# Nanobody mutations at the interface with a DUF1330 protein

The target was a DUF1330 domain-containing protein from Actinomycetes, possibly a single domain of it.

Target sequence: MQVSRANVVAMAMSLCCLLWARPGQEEALIAYEDRVLALVAEHGGRVLQRARTDGSGDQPLEIQLLTFDSQEALDGYLGDPRRLALADERDRVVARTELMNVTLD

Starting nanobody: QVQLQESGGGLVQPGGSLRLSCAASGFTFNNYIDYWVRQAPEKGLEWVSTISGSGGNTYYADSVKGRFTVSRDNAKNTLYLQMNSLKPEDAAQYYCAKIDYGPNSPLHDYRGQGTQVTVSS

A model of the two together, with the target as the first chain:
Amino acid sequence: MQVSRANVVAMAMSLCCLLWARPGQEEALIAYEDRVLALVAEHGGRVLQRARTDGSGDQPLEIQLLTFDSQEALDGYLGDPRRLALADERDRVVARTELMNVTLD
Amino acid sequence: QVQLQESGGGLVQPGGSLRLSCAASGFTFNNYIDYWVRQAPEKGLEWVSTISGSGGNTYYADSVKGRFTVSRDNAKNTLYLQMNSLKPEDAAQYYCAKIDYGPNSPLHDYRGQGTQVTVSS
Repeated sequence: MQVSRANVVAMAMSLCCLLWARPGQEEALIAYEDRVLALVAEHGGRVLQRARTDGSGDQPLEIQLLTFDSQEALDGYLGDPRRLALADERDRVVARTELMNVTLD
Repeated sequence: QVQLQESGGGLVQPGGSLRLSCAASGFTFNNYIDYWVRQAPEKGLEWVSTISGSGGNTYYADSVKGRFTVSRDNAKNTLYLQMNSLKPEDAAQYYCAKIDYGPNSPLHDYRGQGTQVTVSS
């Protein structure tokens, strides 16, 4: 169900992911993300940048800029069995995740 | 508010069948990834099956291929797992889960409370 080229920019996706850790789980969240982001390249994605805050106030702990070649590639990453097997760890460390489409200049 | 409720577990003899259901509420019809995981006592989660896209793509762990069938009824917002030829090794708490995401929205992995499958000799 791949749209091959009609809007090349619309086929490729640029995403900003914001992550909040559960209290006391900041280092564990970072380690969890290290493990799952390692799968991104296998799905036609790239981690362009990871930025980390001090987590104060209502800030996300981590901000990620990602690209994927298509919606199907993003779905493949999110549904990777290796990622899904880590669901208990994700529940323990991640309080909130937000994913936004962005435009990279 | 998103809720997932599993049902259909129970006690079955080896070789028997069960059909698990997972009713979901609070979702819109978007690109969902629905999956089943299971957990036996004192073990970690084991991925069982995934259905993704508009319900056209299914995937199975090697341990269940040929015996389990995942399906989804989008009109009823319900995920199913048909389990045939059950083995003692299949005994576990079974959880359904959904990955809910879309442009400019929160990404959430949701998991239900689970339903117990017991296989006795």

The structures and binding effects described here were computed rather than measured, and are best read as plausible estimates.

## CDR3 and the neighbouring CDR1 contacts

The starting nanobody served as the first template, the best design so far. Mutating its L to T at position 107 was predicted to weaken binding. L107 had rested against target L78, T97 and L99, with a backbone hydrogen bond to T97, whereas the variant could not be placed reliably. The smaller, more polar threonine probably covered these leucines poorly.

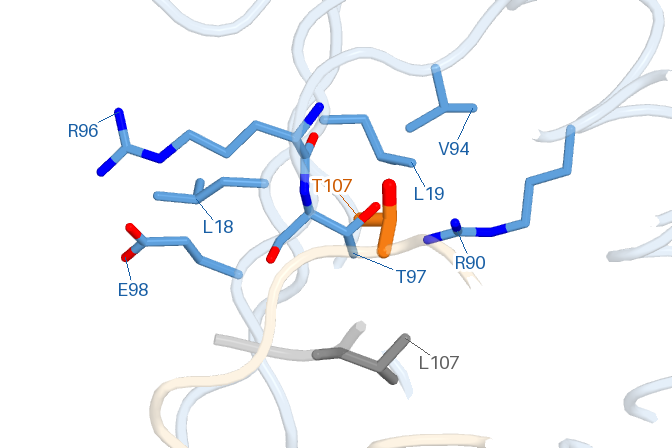
L to T at position 107, overlaid on the earlier pose near target R90, T97 and E98, with the old side chain gray, the new one orange and target residues blue. Here and below, any dashes link polar atoms that lie close in one sampled model; the text counts only contacts that most of the models share.

The second trial combined I to H at position 33 with Y to W at position 35, and came out far behind in the prediction. Binder I33 had contacted target D75 and L78, and binder Y35 had met target L84. No dependable binding mode emerged, so added polarity, added bulk or both could have been responsible.

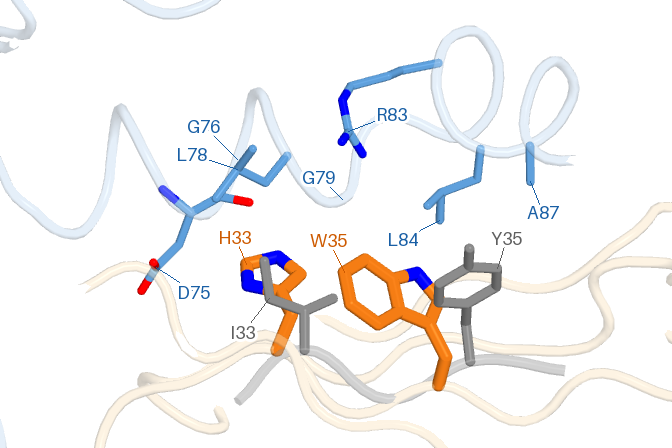
I to H at position 33 and Y to W at position 35, near target D75, L78 and L84.

With Y to F at position 101 and N to F at position 104, the nanobody ranked lower. Its placement was uncertain, but phenylalanine could supply neither the hydrogen bonds from binder Y101 to target Q71 and D75 nor that from binder N104 to the backbone of target N101. Either loss may have mattered.

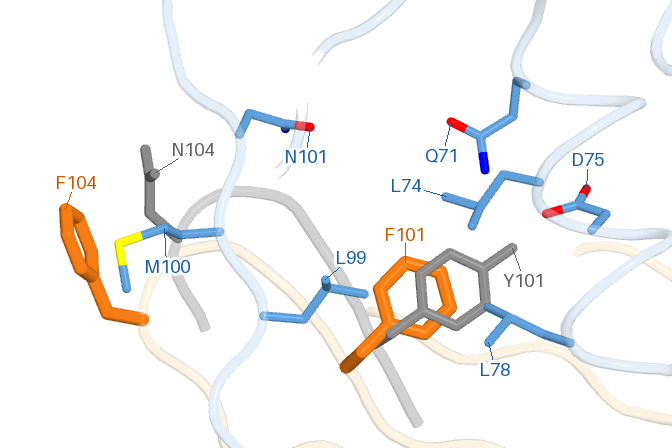
Y to F at position 101 and N to F at position 104, near target Q71, D75 and N101.

Changing L to F at position 107 reduced predicted binding. Leucine's contacts with target L78, T97 and L99 again gave way to an uncertain arrangement. Together with the threonine result, this suggested that the site needed leucine's shape as well as its hydrophobicity.

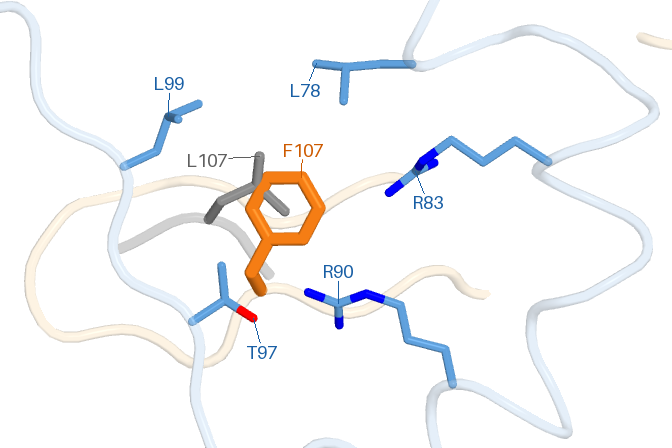
L to F at position 107, beside target L78, T97 and L99.

## CDR3 along the target's strands

G to S at position 102 left predicted binding essentially unchanged. Neither residue touched the target consistently, and the starting nanobody remained the template.

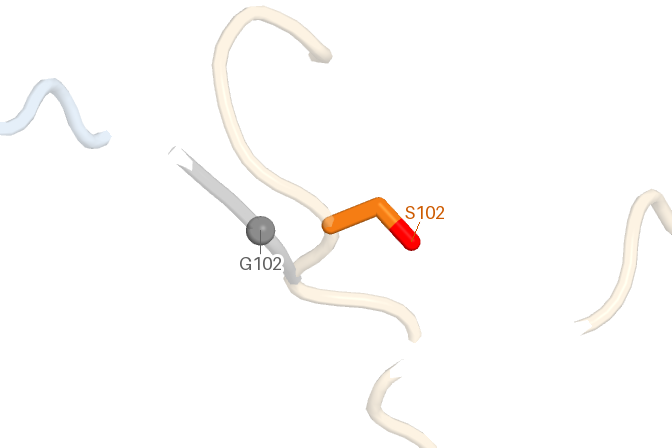
G to S at position 102, with no target residue close enough to show.

P to L at position 103 came out ahead in the prediction and entered the template. Proline had only grazed target N101, while leucine lay against both M13 and N101. Its longer nonpolar side chain plausibly covered strand surface beyond proline's reach.

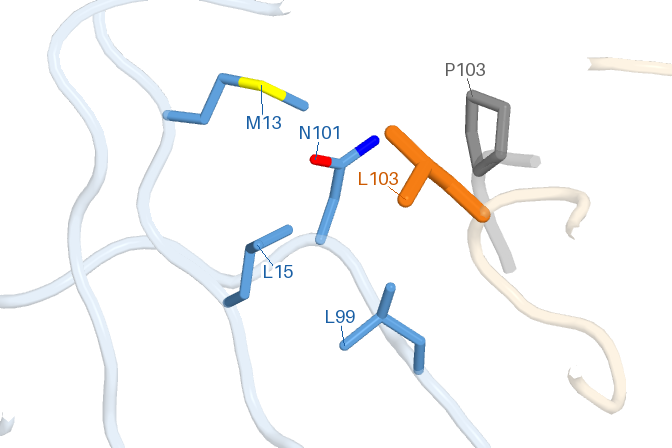
P to L at position 103, near target M13, L15 and N101.

S to G at position 105 was predicted to strengthen binding greatly and was also retained. Both residues formed a backbone hydrogen bond with target L99, so the contacts did not explain the gain. Glycine's conformational freedom may have let the loop follow the strand with less strain.

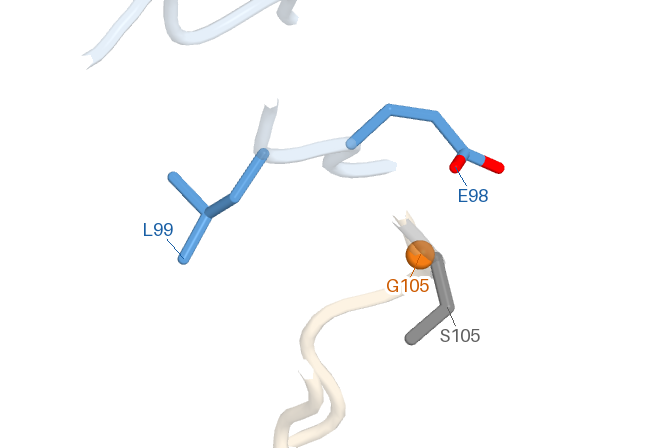
S to G at position 105, beside target E98 and L99.

The next trial, N to W at position 104, ranked lower and was discarded. Asparagine had hydrogen-bonded to the backbone of target N101 and, through its own backbone, to that of L99. Tryptophan merely brushed both, suggesting that a large ring was a poor substitute for a small polar group here.

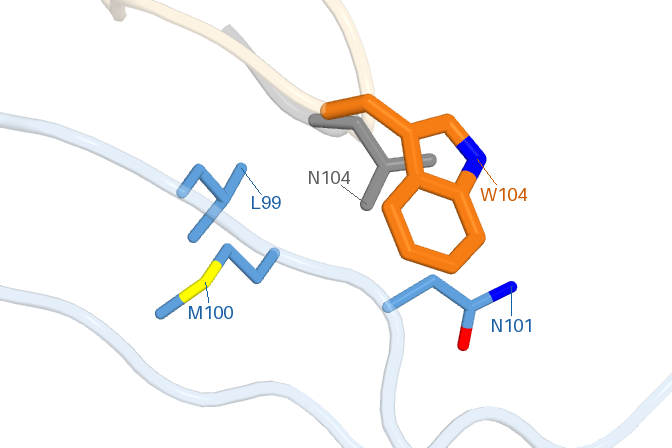
N to W at position 104, near target L99, M100 and N101.

## The helical face and adjoining strands

Predicted binding improved when N to G at position 30 was paired with S to M at position 52, and both were carried forward. Position 30 made no lasting target contact before or after, but methionine reached target D75, which serine had not. That contact may have helped, although neither mutation was tested alone.

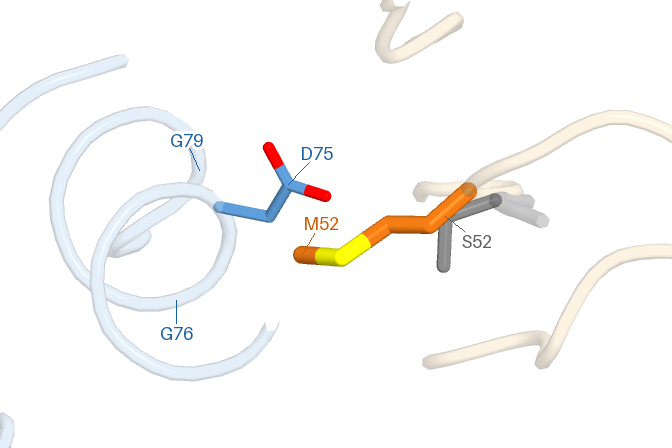
S to M at position 52, near target D75, G76 and G79.

Together, I to W at position 99 and L to Y at position 103 were predicted to impair binding severely. Binder I99 had leaned on target L78, and binder L103 on target M13 and N101. The variant had no trustworthy placement, perhaps because one or both aromatic rings crowded the interface.

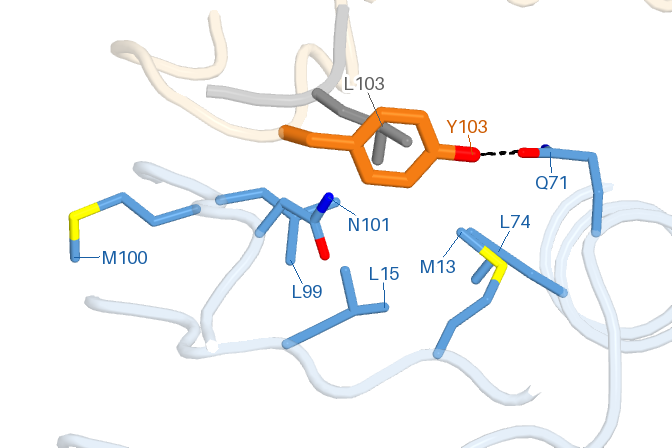
L to Y at position 103, near target M13, L15 and N101.

Y to V at position 35 ranked far lower than the template. Valine still touched target L84, as binder I99 now did too, but the framework lost contacts: L45 with target D88, W47 with target L84, and the R111 salt bridge to target D91. The larger tyrosine may therefore have helped seat the framework against the helical surface.

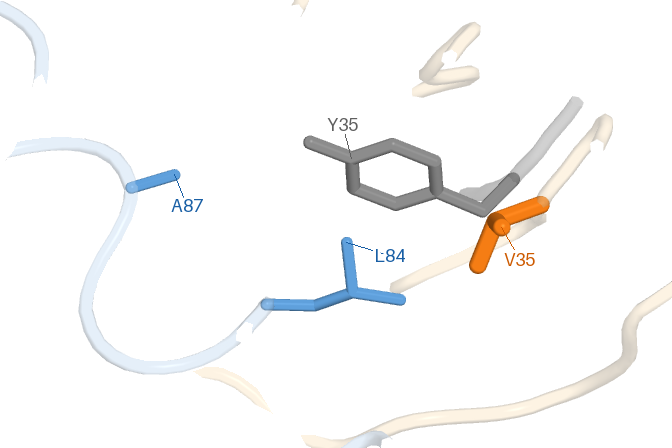
Y to V at position 35, beside target L84 and A87.

Reverting G to S at position 105 was predicted to weaken binding, so glycine stayed. The backbone bond to target L99 survived, but binder L107 lost its contact with that leucine while binder L103 gained one. This shift was consistent with position 105 influencing how the loop lay.

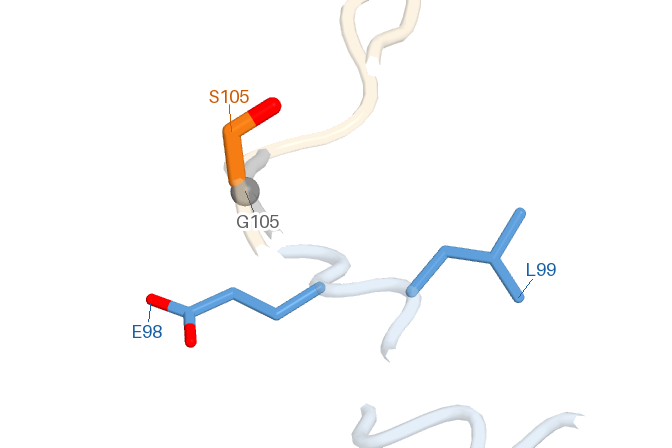
G to S at position 105, beside target E98 and L99.

A trial of N to V at position 31 with Y to V at position 101 came out far behind in the prediction. Binder position 31 lost its hydrogen bond to target Q71. Binder Y101 had bonded to target Q71 and D75 and nestled against L74, L78 and L99, of which valine kept only L78. Binder L103 also shifted from target M13 and N101 to L99. Lost polar and nonpolar contacts probably contributed, though the two mutations could not be separated.

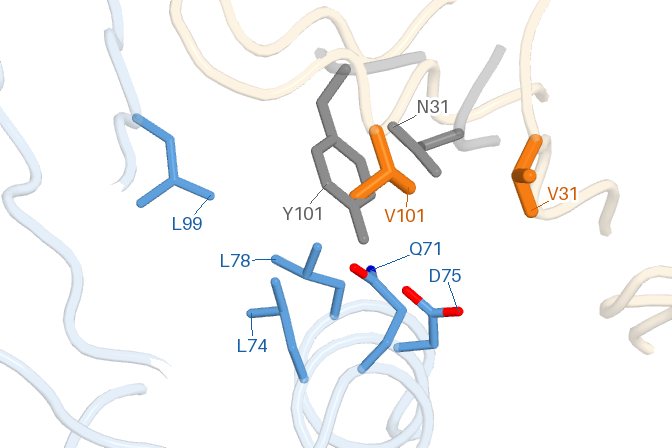
N to V at position 31 and Y to V at position 101, near target Q71, D75 and L78.

## The CDR3 loop between strands and helices

G to S at position 102 with H to Y at position 108 ranked higher and became the template. Position 102 only skimmed target L99 before and after, and position 108 had no stable contact. Elsewhere, binder L103 exchanged its packing against target N101 for a backbone hydrogen bond, binder N104 lost its backbone bond to target L99, and binder M52 left target D75. The benefit thus seemed indirect. Serine alone had been neutral, but on an earlier template, so neither mutation could be credited.

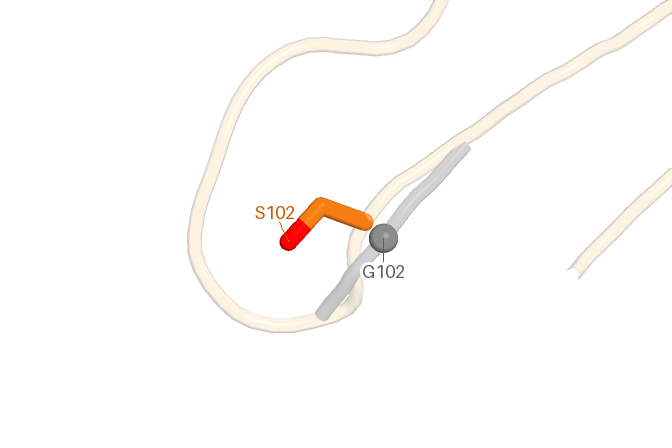
G to S at position 102, with no target residue near enough to be drawn.

Y to N at position 101 sharply reduced predicted binding. Asparagine kept the hydrogen bond to target D75 and the contact with L78, but lost Q71, L74 and L99. Binder N31 also released target Q71, while binder L103 moved from target M13 and N101 to L15 and L99. A restored backbone bond from binder N104 to target L99 apparently did not compensate. Polarity without tyrosine's reach and ring seemed insufficient.

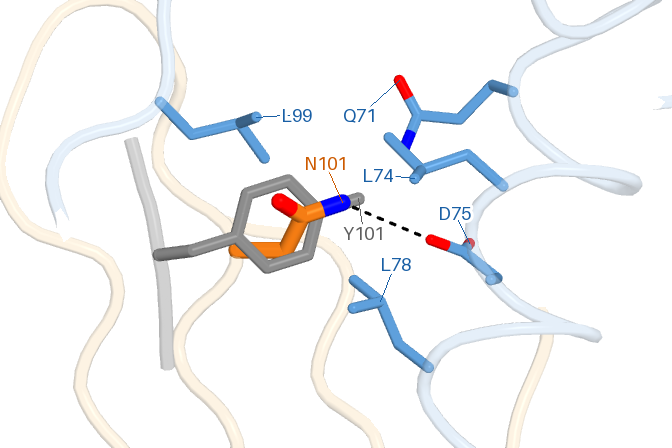
Y to N at position 101, near target Q71, L74, D75, L78 and L99.

Combining Y to I at position 35 with N to V at position 104 was predicted to weaken binding greatly. Isoleucine still met target L84, but valine lost the bond to the backbone of target N101. Although binder M52 regained target D75, binder L45, Y101 and R111 parted from target A87, L74 and D91, respectively. Earlier single mutations at both positions had ranked lower, so either could have contributed.

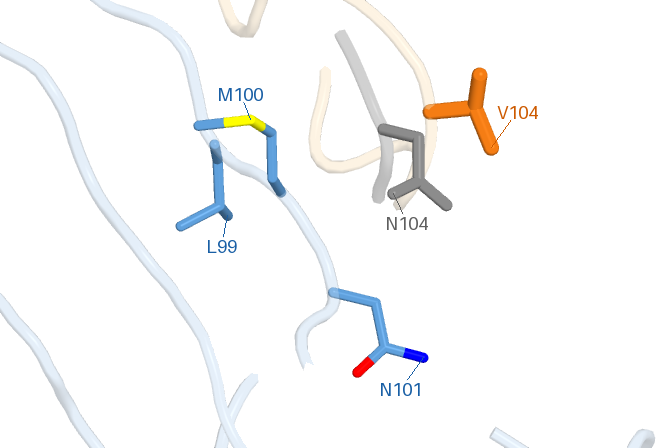
N to V at position 104, near target L99, M100 and N101.

## The interface as a whole

The best design ranked far higher than the starting nanobody. It carried N to G at position 30, S to M at 52, G to S at 102, P to L at 103, S to G at 105 and H to Y at 108.

Final nanobody: QVQLQESGGGLVQPGGSLRLSCAASGFTFGNYIDYWVRQAPEKGLEWVSTIMGSGGNTYYADSVKGRFTVSRDNAKNTLYLQMNSLKPEDAAQYYCAKIDYSLNGPLYDYRGQGTQVTVSS

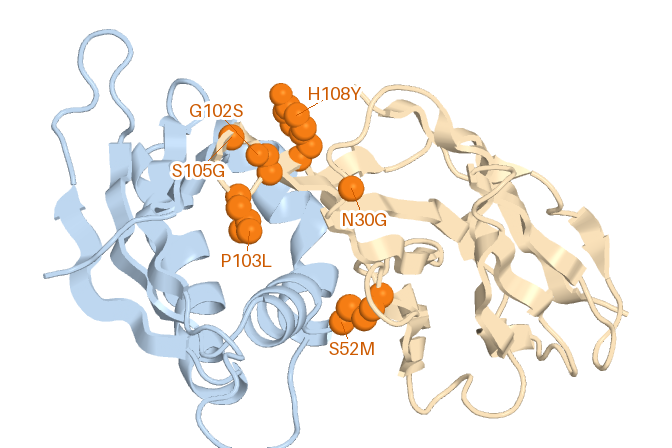
The final complex, with the target pale blue, the binder pale orange and the side chains that differ from the start as orange spheres.

In this confidently modelled complex, the nanobody spanned the target's helices and strands. The predictions favored tyrosine at binder position 101, which joined hydrogen bonds to target Q71 and D75 with nonpolar contact to L74, L78 and L99. Leucine at binder position 107 shared that hydrophobic patch. Along the strands, they favored leucine at 103 against target M13, asparagine at 104 bonding to the backbone of target N101, and glycine at 105 paired with target L99.

On the helical face, the predictions favored tyrosine at binder position 35 against target L84, with the framework contacts of L45 and W47 intact and the positive R111 beside target D88 and D91. The binder's isoleucines at 33 and 99 covered target L78, although both were varied only in pairs. The changes to avoid, as predicted, were smaller side chains at 35 or 101, large or nonpolar replacements at 104, serine at 105, and threonine or phenylalanine at 107.